The target is endoribonuclease YbeY from Gemmatimonadota.

Target sequence: MLMGVARRVLAWERAPAGSRVEITLLSAAAMRRLNRRATGRRGLTDVIAYALPQPDGRLVGDVYICPAAAARVARNGVGMNEELMRLAVHGTLHVLGYDHPESARRTRSAMWRLQERYVQRLVRSRR

Starting nanobody, numbered sequentially along its chain: QVQLQESGGGLVQPGGSLRLSCAASGTDLSRHATGWYRQAPGKERELVASINFLGATAYAESVEGRFTISRDNVKNTLYLQMNSLKPEDTAMYYCRDYHHGSWGQGTQVTVSS

This is the structural model for those sequences.
Amino acid sequence: MLMGVARRVLAWERAPAGSRVEITLLSAAAMRRLNRRATGRRGLTDVIAYALPQPDGRLVGDVYICPAAAARVARNGVGMNEELMRLAVHGTLHVLGYDHPESARRTRSAMWRLQERYVQRLVRSRR
Amino acid sequence: QVQLQESGGGLVQPGGSLRLSCAASGTDLSRHATGWYRQAPGKERELVASINFLGATAYAESVEGRFTISRDNVKNTLYLQMNSLKPEDTAMYYCRDYHHGSWGQGTQVTVSS
Repeated sequence: MLMGVARRVLAWERAPAGSRVEITLLSAAAMRRLNRRATGRRGLTDVIAYALPQPDGRLVGDVYICPAAAARVARNGVGMNEELMRLAVHGTLHVLGYDHPESARRTRSAMWRLQERYVQRLVRSRR
Repeated sequence: QVQLQESGGGLVQPGGSLRLSCAASGTDLSRHATGWYRQAPGKERELVASINFLGATAYAESVEGRFTISRDNVKNTLYLQMNSLKPEDTAMYYCRDYHHGSWGQGTQVTVSS
């Protein structure tokens, strides 16, 4: 379950007790509507994440994932479950305050490297 | 370039009310998490209220029930309605845009008899 992925990332990042990330799977239609509201952009995206800063320092946020969009961008040799895990890790890191460039340089960012380390750790633990 | 301009502070008696405003340019407050911080002399800045893209809010325990954060998307302005003010609310109040990490210049609130 993707909620377990988010909980593991929060623990690895030593998030304060009571921190949480809610993961919601959306249809393509629902994600298009959310994406237009959130970014002003038309079209479909695979993940959108938002933090709600908490005065007591807890990290609280929401991650919305569109499995249909994820299926279209899944990399060669990568199963759908791994791609969904990647999106959950990615969204949770955004809730934690990590960021990356919007460009092709995204895959060279510190955030991307951390994301990929966590994804590989999750993949190995499920074998 | 993100610019945030706070206003609405002043001197008020205990039990009084003030409404702070934060006018924004260079960012769209309706698309980001934003919040109000305060800093009393000799203290660190603390988050007192936040609001996200979807309108969900969070409040510090010390102000919950007395302060209300809101946003006017047409004016691109963040508000903090402060009721039942107490001397311990005395501080410089700042707004913040979490998308760009920007701060305003602050507006002073002083609550004294």

All structures are predicted, and effects on binding are inferred from their interface scores rather than measured.

## S50D/I51Y/Y59N

This CDR2 mutant is inferior by the score to the starting design, which remains the reference. Binder S50 originally rests on target P53 and hydrogen-bonds to its backbone, while binder I51 and Y59 only graze the target. The mutant cannot be placed reliably. Aspartate may be a poor substitute for serine because it brings a charge beside the nonpolar proline ring, but its effect is not isolated.

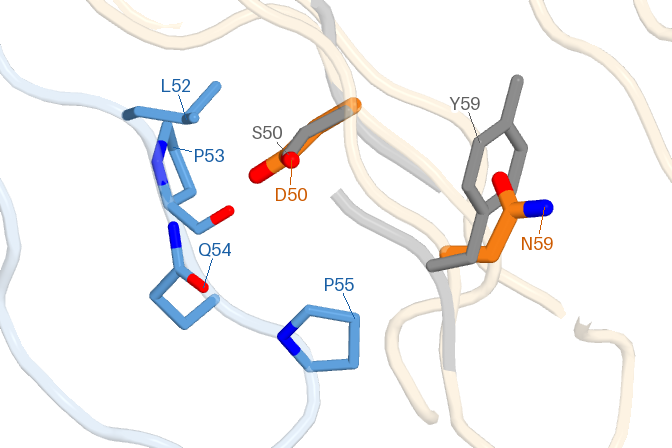
S50D and Y59N are laid onto the earlier pose near target L52, P53, Q54 and P55, with old side chains gray, new ones orange and target residues blue. The close-ups each come from a single predicted structure, whose polar contacts are dashed; the description keeps to bonds found in a majority of the models.

## S50A/F53N/A58V

S50A/F53N/A58V scores about level with the reference and is not adopted. The changes remove the hydroxyl of binder S50, replace the ring lying against target L34, R37, A38 and Y50 with a small amide, and enlarge the alanine that meets target L52. The mutant's pose is uncertain, so contacts cannot explain the tie.

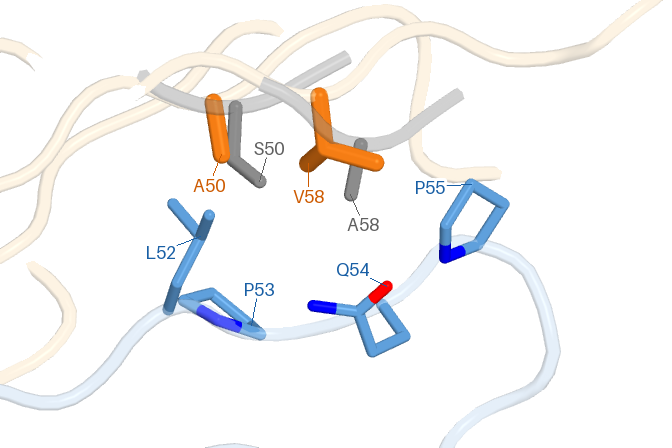
A58V and S50A are shown with target L52, P53, Q54 and P55.

## R31L/N52L/Y59V

Together, these changes are computed to be unfavorable. In the reference, binder R31 in CDR1 hydrogen-bonds to the backbone of target R37 and T39, binder N52 lies against target L52, and binder Y59 is peripheral. A leucine side chain cannot donate arginine's hydrogen bonds, which may contribute, although no dependable pose is available to confirm it.

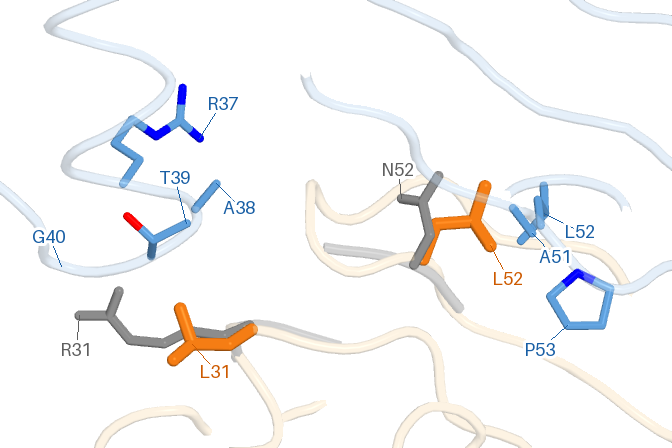
R31L and N52L are overlaid on the earlier pose beside target R37 to G40 and A51 to P53.

## S50G

S50G alone is inferior by the score and is discarded. Glycine removes the side chain that touches and hydrogen-bonds to target P53, and it makes the binder backbone more flexible. Either effect could account for the decline; the mutant's placement is unresolved.

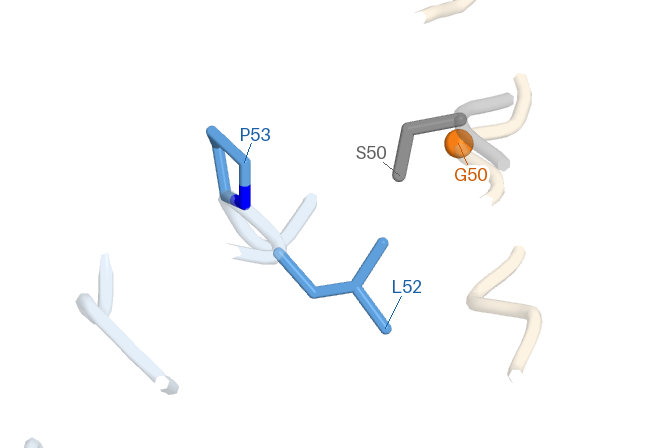
S50G is shown next to target L52 and P53.

## L54I/A56R/Y98F

L54I/A56R/Y98F is superior by the score and becomes the reference. Whereas binder A56 only brushes target L52, R56 reaches target D62 and forms a salt bridge with its carboxylate. Binder I54 makes less contact with target Y64 than leucine does, and binder F98 keeps an aromatic ring on target P53 without the tyrosine hydroxyl. The charge pair is a plausible contributor, but the gain belongs to the three changes jointly.

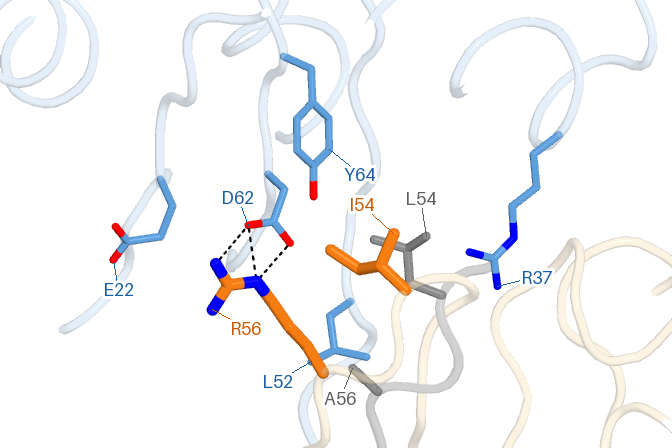
L54I and A56R appear with target residues including L52, D62 and Y64.

## A58S

The single change A58S is computed to be unfavorable, and alanine stays. Serine keeps the contact with target L52 and adds a hydrogen bond to target Q54, so the contacts alone do not explain the result. The new bond may not repay the cost of taking polar groups out of water.

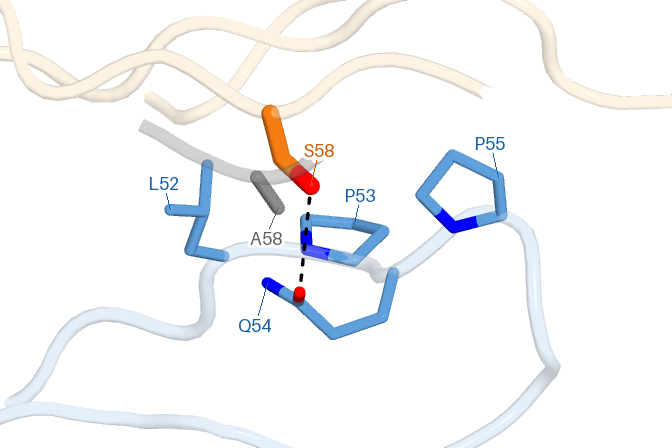
A58S is shown against target L52, P53, Q54 and P55.

## R31Y/A58F/F98I

By the score, R31Y/A58F/F98I is far inferior. It replaces the arginine bonded to the backbone of target T39, puts a large ring where a methyl group meets target L52, and removes the aromatic face from target P53. Crowding and lost contacts are both possible causes, but the prediction gives no trustworthy arrangement of the complex.

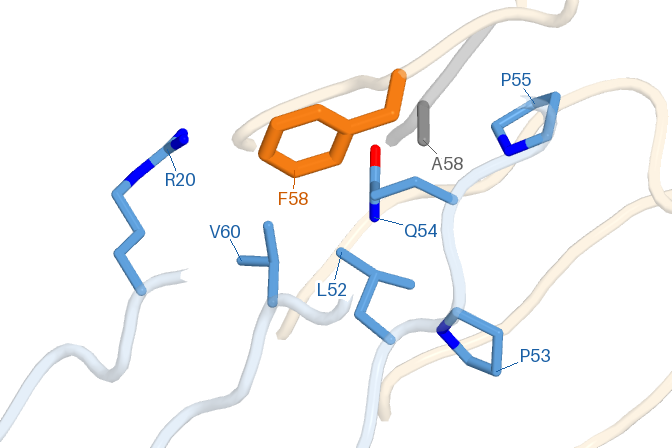
A58F is shown among target R20, L52 to P55 and V60.

## F53Y

F53Y is computed to be roughly neutral, leaving the reference in place. Tyrosine covers target L34, A38 and Y50 as phenylalanine does, although the hydrogen bond from the binder backbone to target R37 is absent. The added hydroxyl appears to offer nothing here.

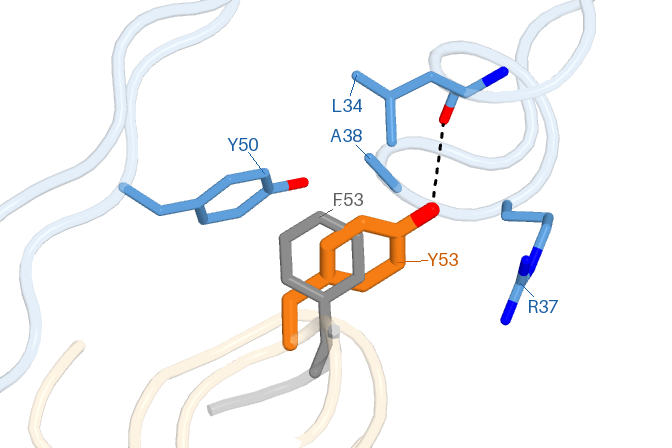
F53Y is shown with target L34, R37, A38 and Y50.

## Y59V

The score is essentially unchanged by Y59V, and tyrosine is retained. Either residue makes only glancing contact with target P55, suggesting that binder position 59 contributes little to the interface.

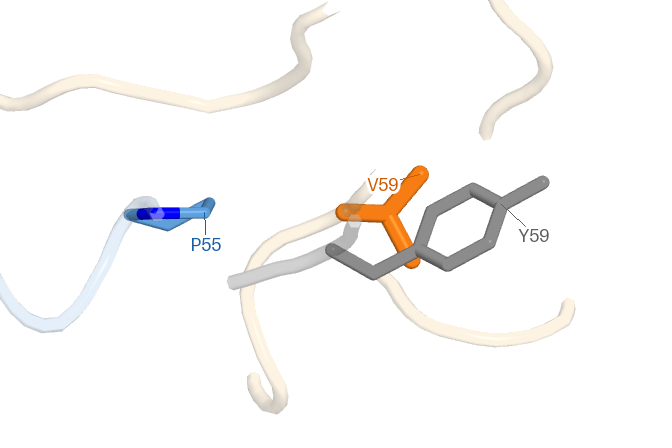
Y59V is shown beside target P55.

## F53V

F53V is computed to be strongly favorable and is carried forward. Valine gives up the ring's packing against target L34 and A38, but still touches target Y50 and keeps its backbone hydrogen bond to target R37. Nearby, binder S50 regains packing on target P53, binder N52 gains a hydrogen bond to the backbone of target A51, and binder I54 now meets target D62. The smaller side chain probably lets CDR2 as a whole settle more closely, outweighing the contacts lost at one position.

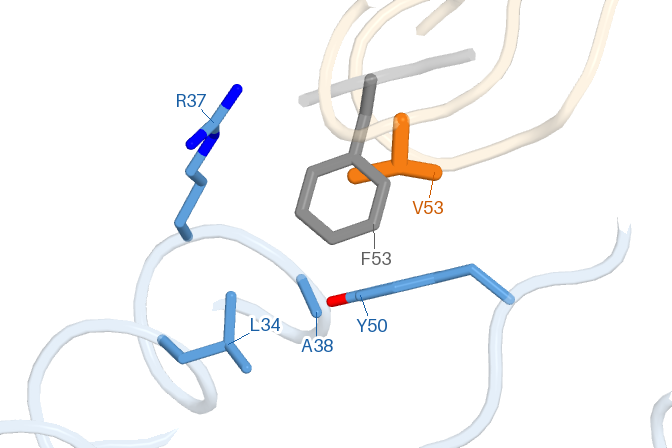
F53V appears with target L34, R37, A38 and Y50.

## I54Y/Y59V/F98W

This mutant is far inferior by the score to the new reference. Binder Y54 stays on target Y50 and Y64 but trades target D62 for L34. Binder W98 still covers target P53, and binder V59 remains marginal. Elsewhere, binder S50 loses its packing on target P53, binder N52 loses its bond to target A51, and binder R31 switches from the backbone of target R37 to that of T39. Since Y59V alone was neutral earlier, one or both larger rings may be disturbing the fit of CDR2.

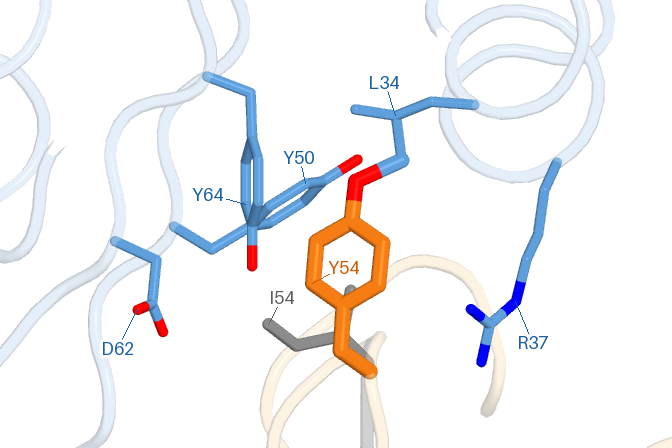
I54Y is shown with target L34, R37, Y50, D62 and Y64.

## A33P/V53E/A58S

A33P/V53E/A58S proves superior by the score, and all three changes enter the reference. Binder P33 in CDR1 sits on target P53, as alanine did. Binder E53 keeps contact with target Y50 but loses the backbone bond to target R37, while binder S58 adds a hydrogen bond to target Q54. Proline may stiffen CDR1, and glutamate may pack through its methylene groups with its charge left in solvent, but no single change can be credited.

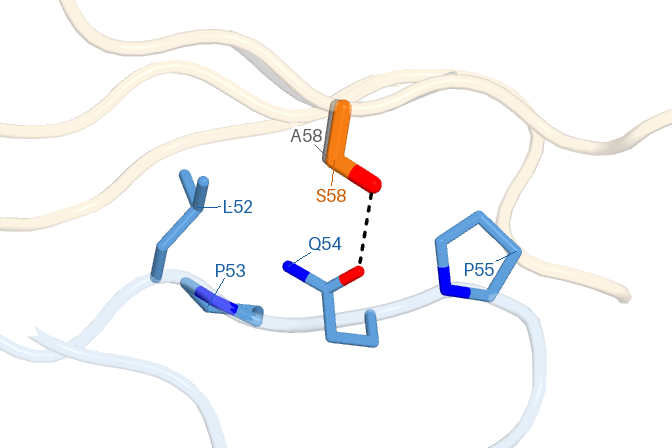
A58S is shown near target L52, P53, Q54 and P55.

## S58N/Y59R/F98R

The computed effect of S58N/Y59R/F98R is strongly unfavorable. Binder N58 preserves serine's contacts with target L52 and Q54, and binder R59 only skims target P55. Binder R98, however, hardly reaches target P53, and binder I54 loses contact with target D62. Aromatic rings pack well against proline, so exchanging one for a flexible, charged side chain is a likely, though unproven, cause.

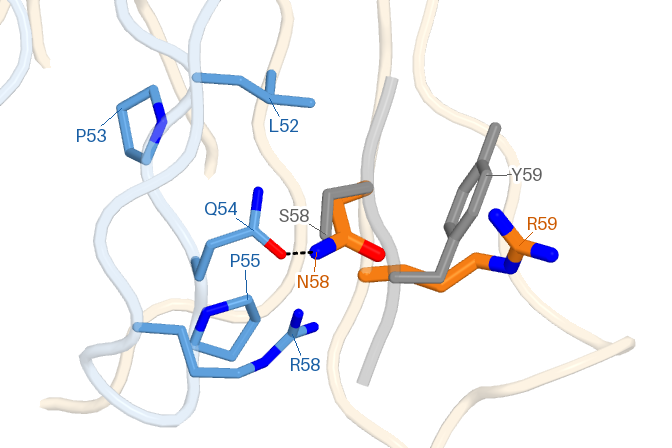
S58N and Y59R are shown with target L52 to P55 and R58.

## P33K/S50N/T57V

P33K/S50N/T57V is markedly inferior by the score and is rejected. In the reference, binder P33 and S50 both press against target P53, whereas binder T57 scarcely meets target L52. Lysine and asparagine may be too large for the space around the target proline, although the mutant's binding mode is too uncertain to show this.

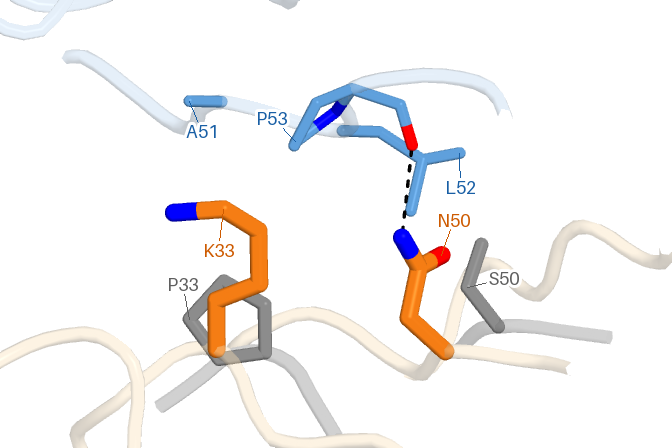
P33K and S50N appear beside target A51, L52 and P53.

## S58A

The reversion S58A is about equivalent by the score, so serine stays. Alanine loses the hydrogen bond to target Q54 but still rests on target L52. This suggests that the bond adds little, and that the gain from A33P/V53E/A58S comes mainly from one or both of the other changes.

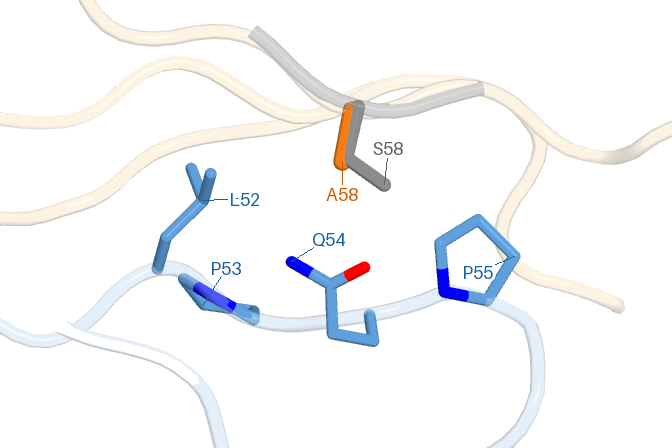
S58A is shown with target L52, P53, Q54 and P55.

## S58G

S58G is computed to be highly unfavorable. Glycine makes only faint contact with target L52, Q54 and P55, and binder S50 loses its packing on target P53. Because alanine is tolerated in the same background, the loss probably reflects the missing β-carbon or added backbone flexibility more than the missing hydroxyl.

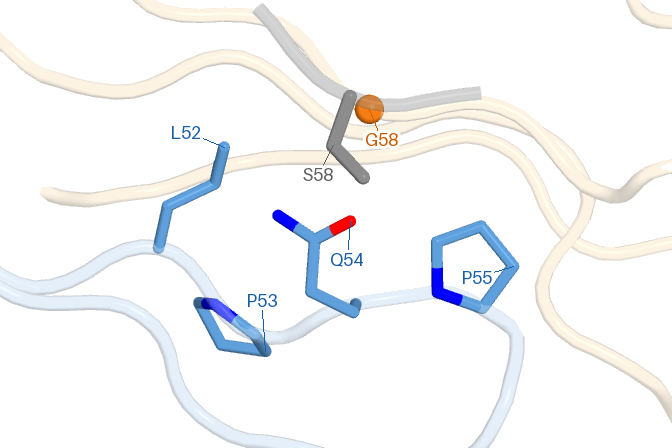
S58G is shown alongside target L52, P53, Q54 and P55.

## Final design and target preferences

The best design carries A33P/F53E/L54I/A56R/A58S/Y98F relative to the start. It is far superior to the starting nanobody by the score, and its interface is predicted with confidence.

Final sequence: QVQLQESGGGLVQPGGSLRLSCAASGTDLSRHPTGWYRQAPGKERELVASINEIGRTSYAESVEGRFTISRDNVKNTLYLQMNSLKPEDTAMYYCRDFHHGSWGQGTQVTVSS

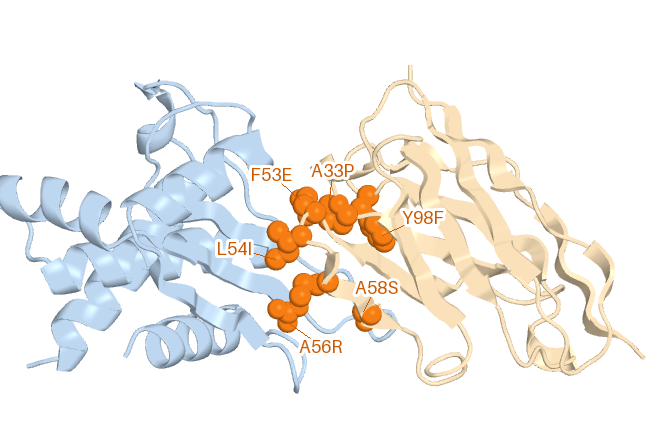
The final complex is shown with the target pale blue, the binder pale orange and the side chains that differ from the start as orange spheres.

The predictions favor a binder that closely surrounds the target loop from L52 to P55. Target P53 is met by a compact residue at binder position 33, a hydrogen-bonding serine at 50 and a phenylalanine at 98. Binder N52 and an alanine or serine at 58 rest on target L52, with N52 also bonding to the backbone of target A51. Binder framework residues L47 and A60, which are never varied, cover target P55.

Beside this loop, the favored designs have a nonaromatic residue, valine or glutamate, at binder position 53 against target Y50. They also place binder I54 on target Y50, D62 and Y64, pair binder R56 with target D62, and keep binder R31 bonded to the backbone of the target helix. Support for most of these choices comes from combined changes; the clearest isolated gain is from replacing the ring at 53 with valine.

The predictions disfavor glycine at binder positions 50 and 58. With less certainty, they also argue against replacing R31, against larger or charged residues at 33 and 50, against rings at 54 and 58, and against isoleucine, arginine or tryptophan at 98. Overall, they favor a close fit of the whole CDR2 loop over extra bulk or an additional hydrogen bond at one position.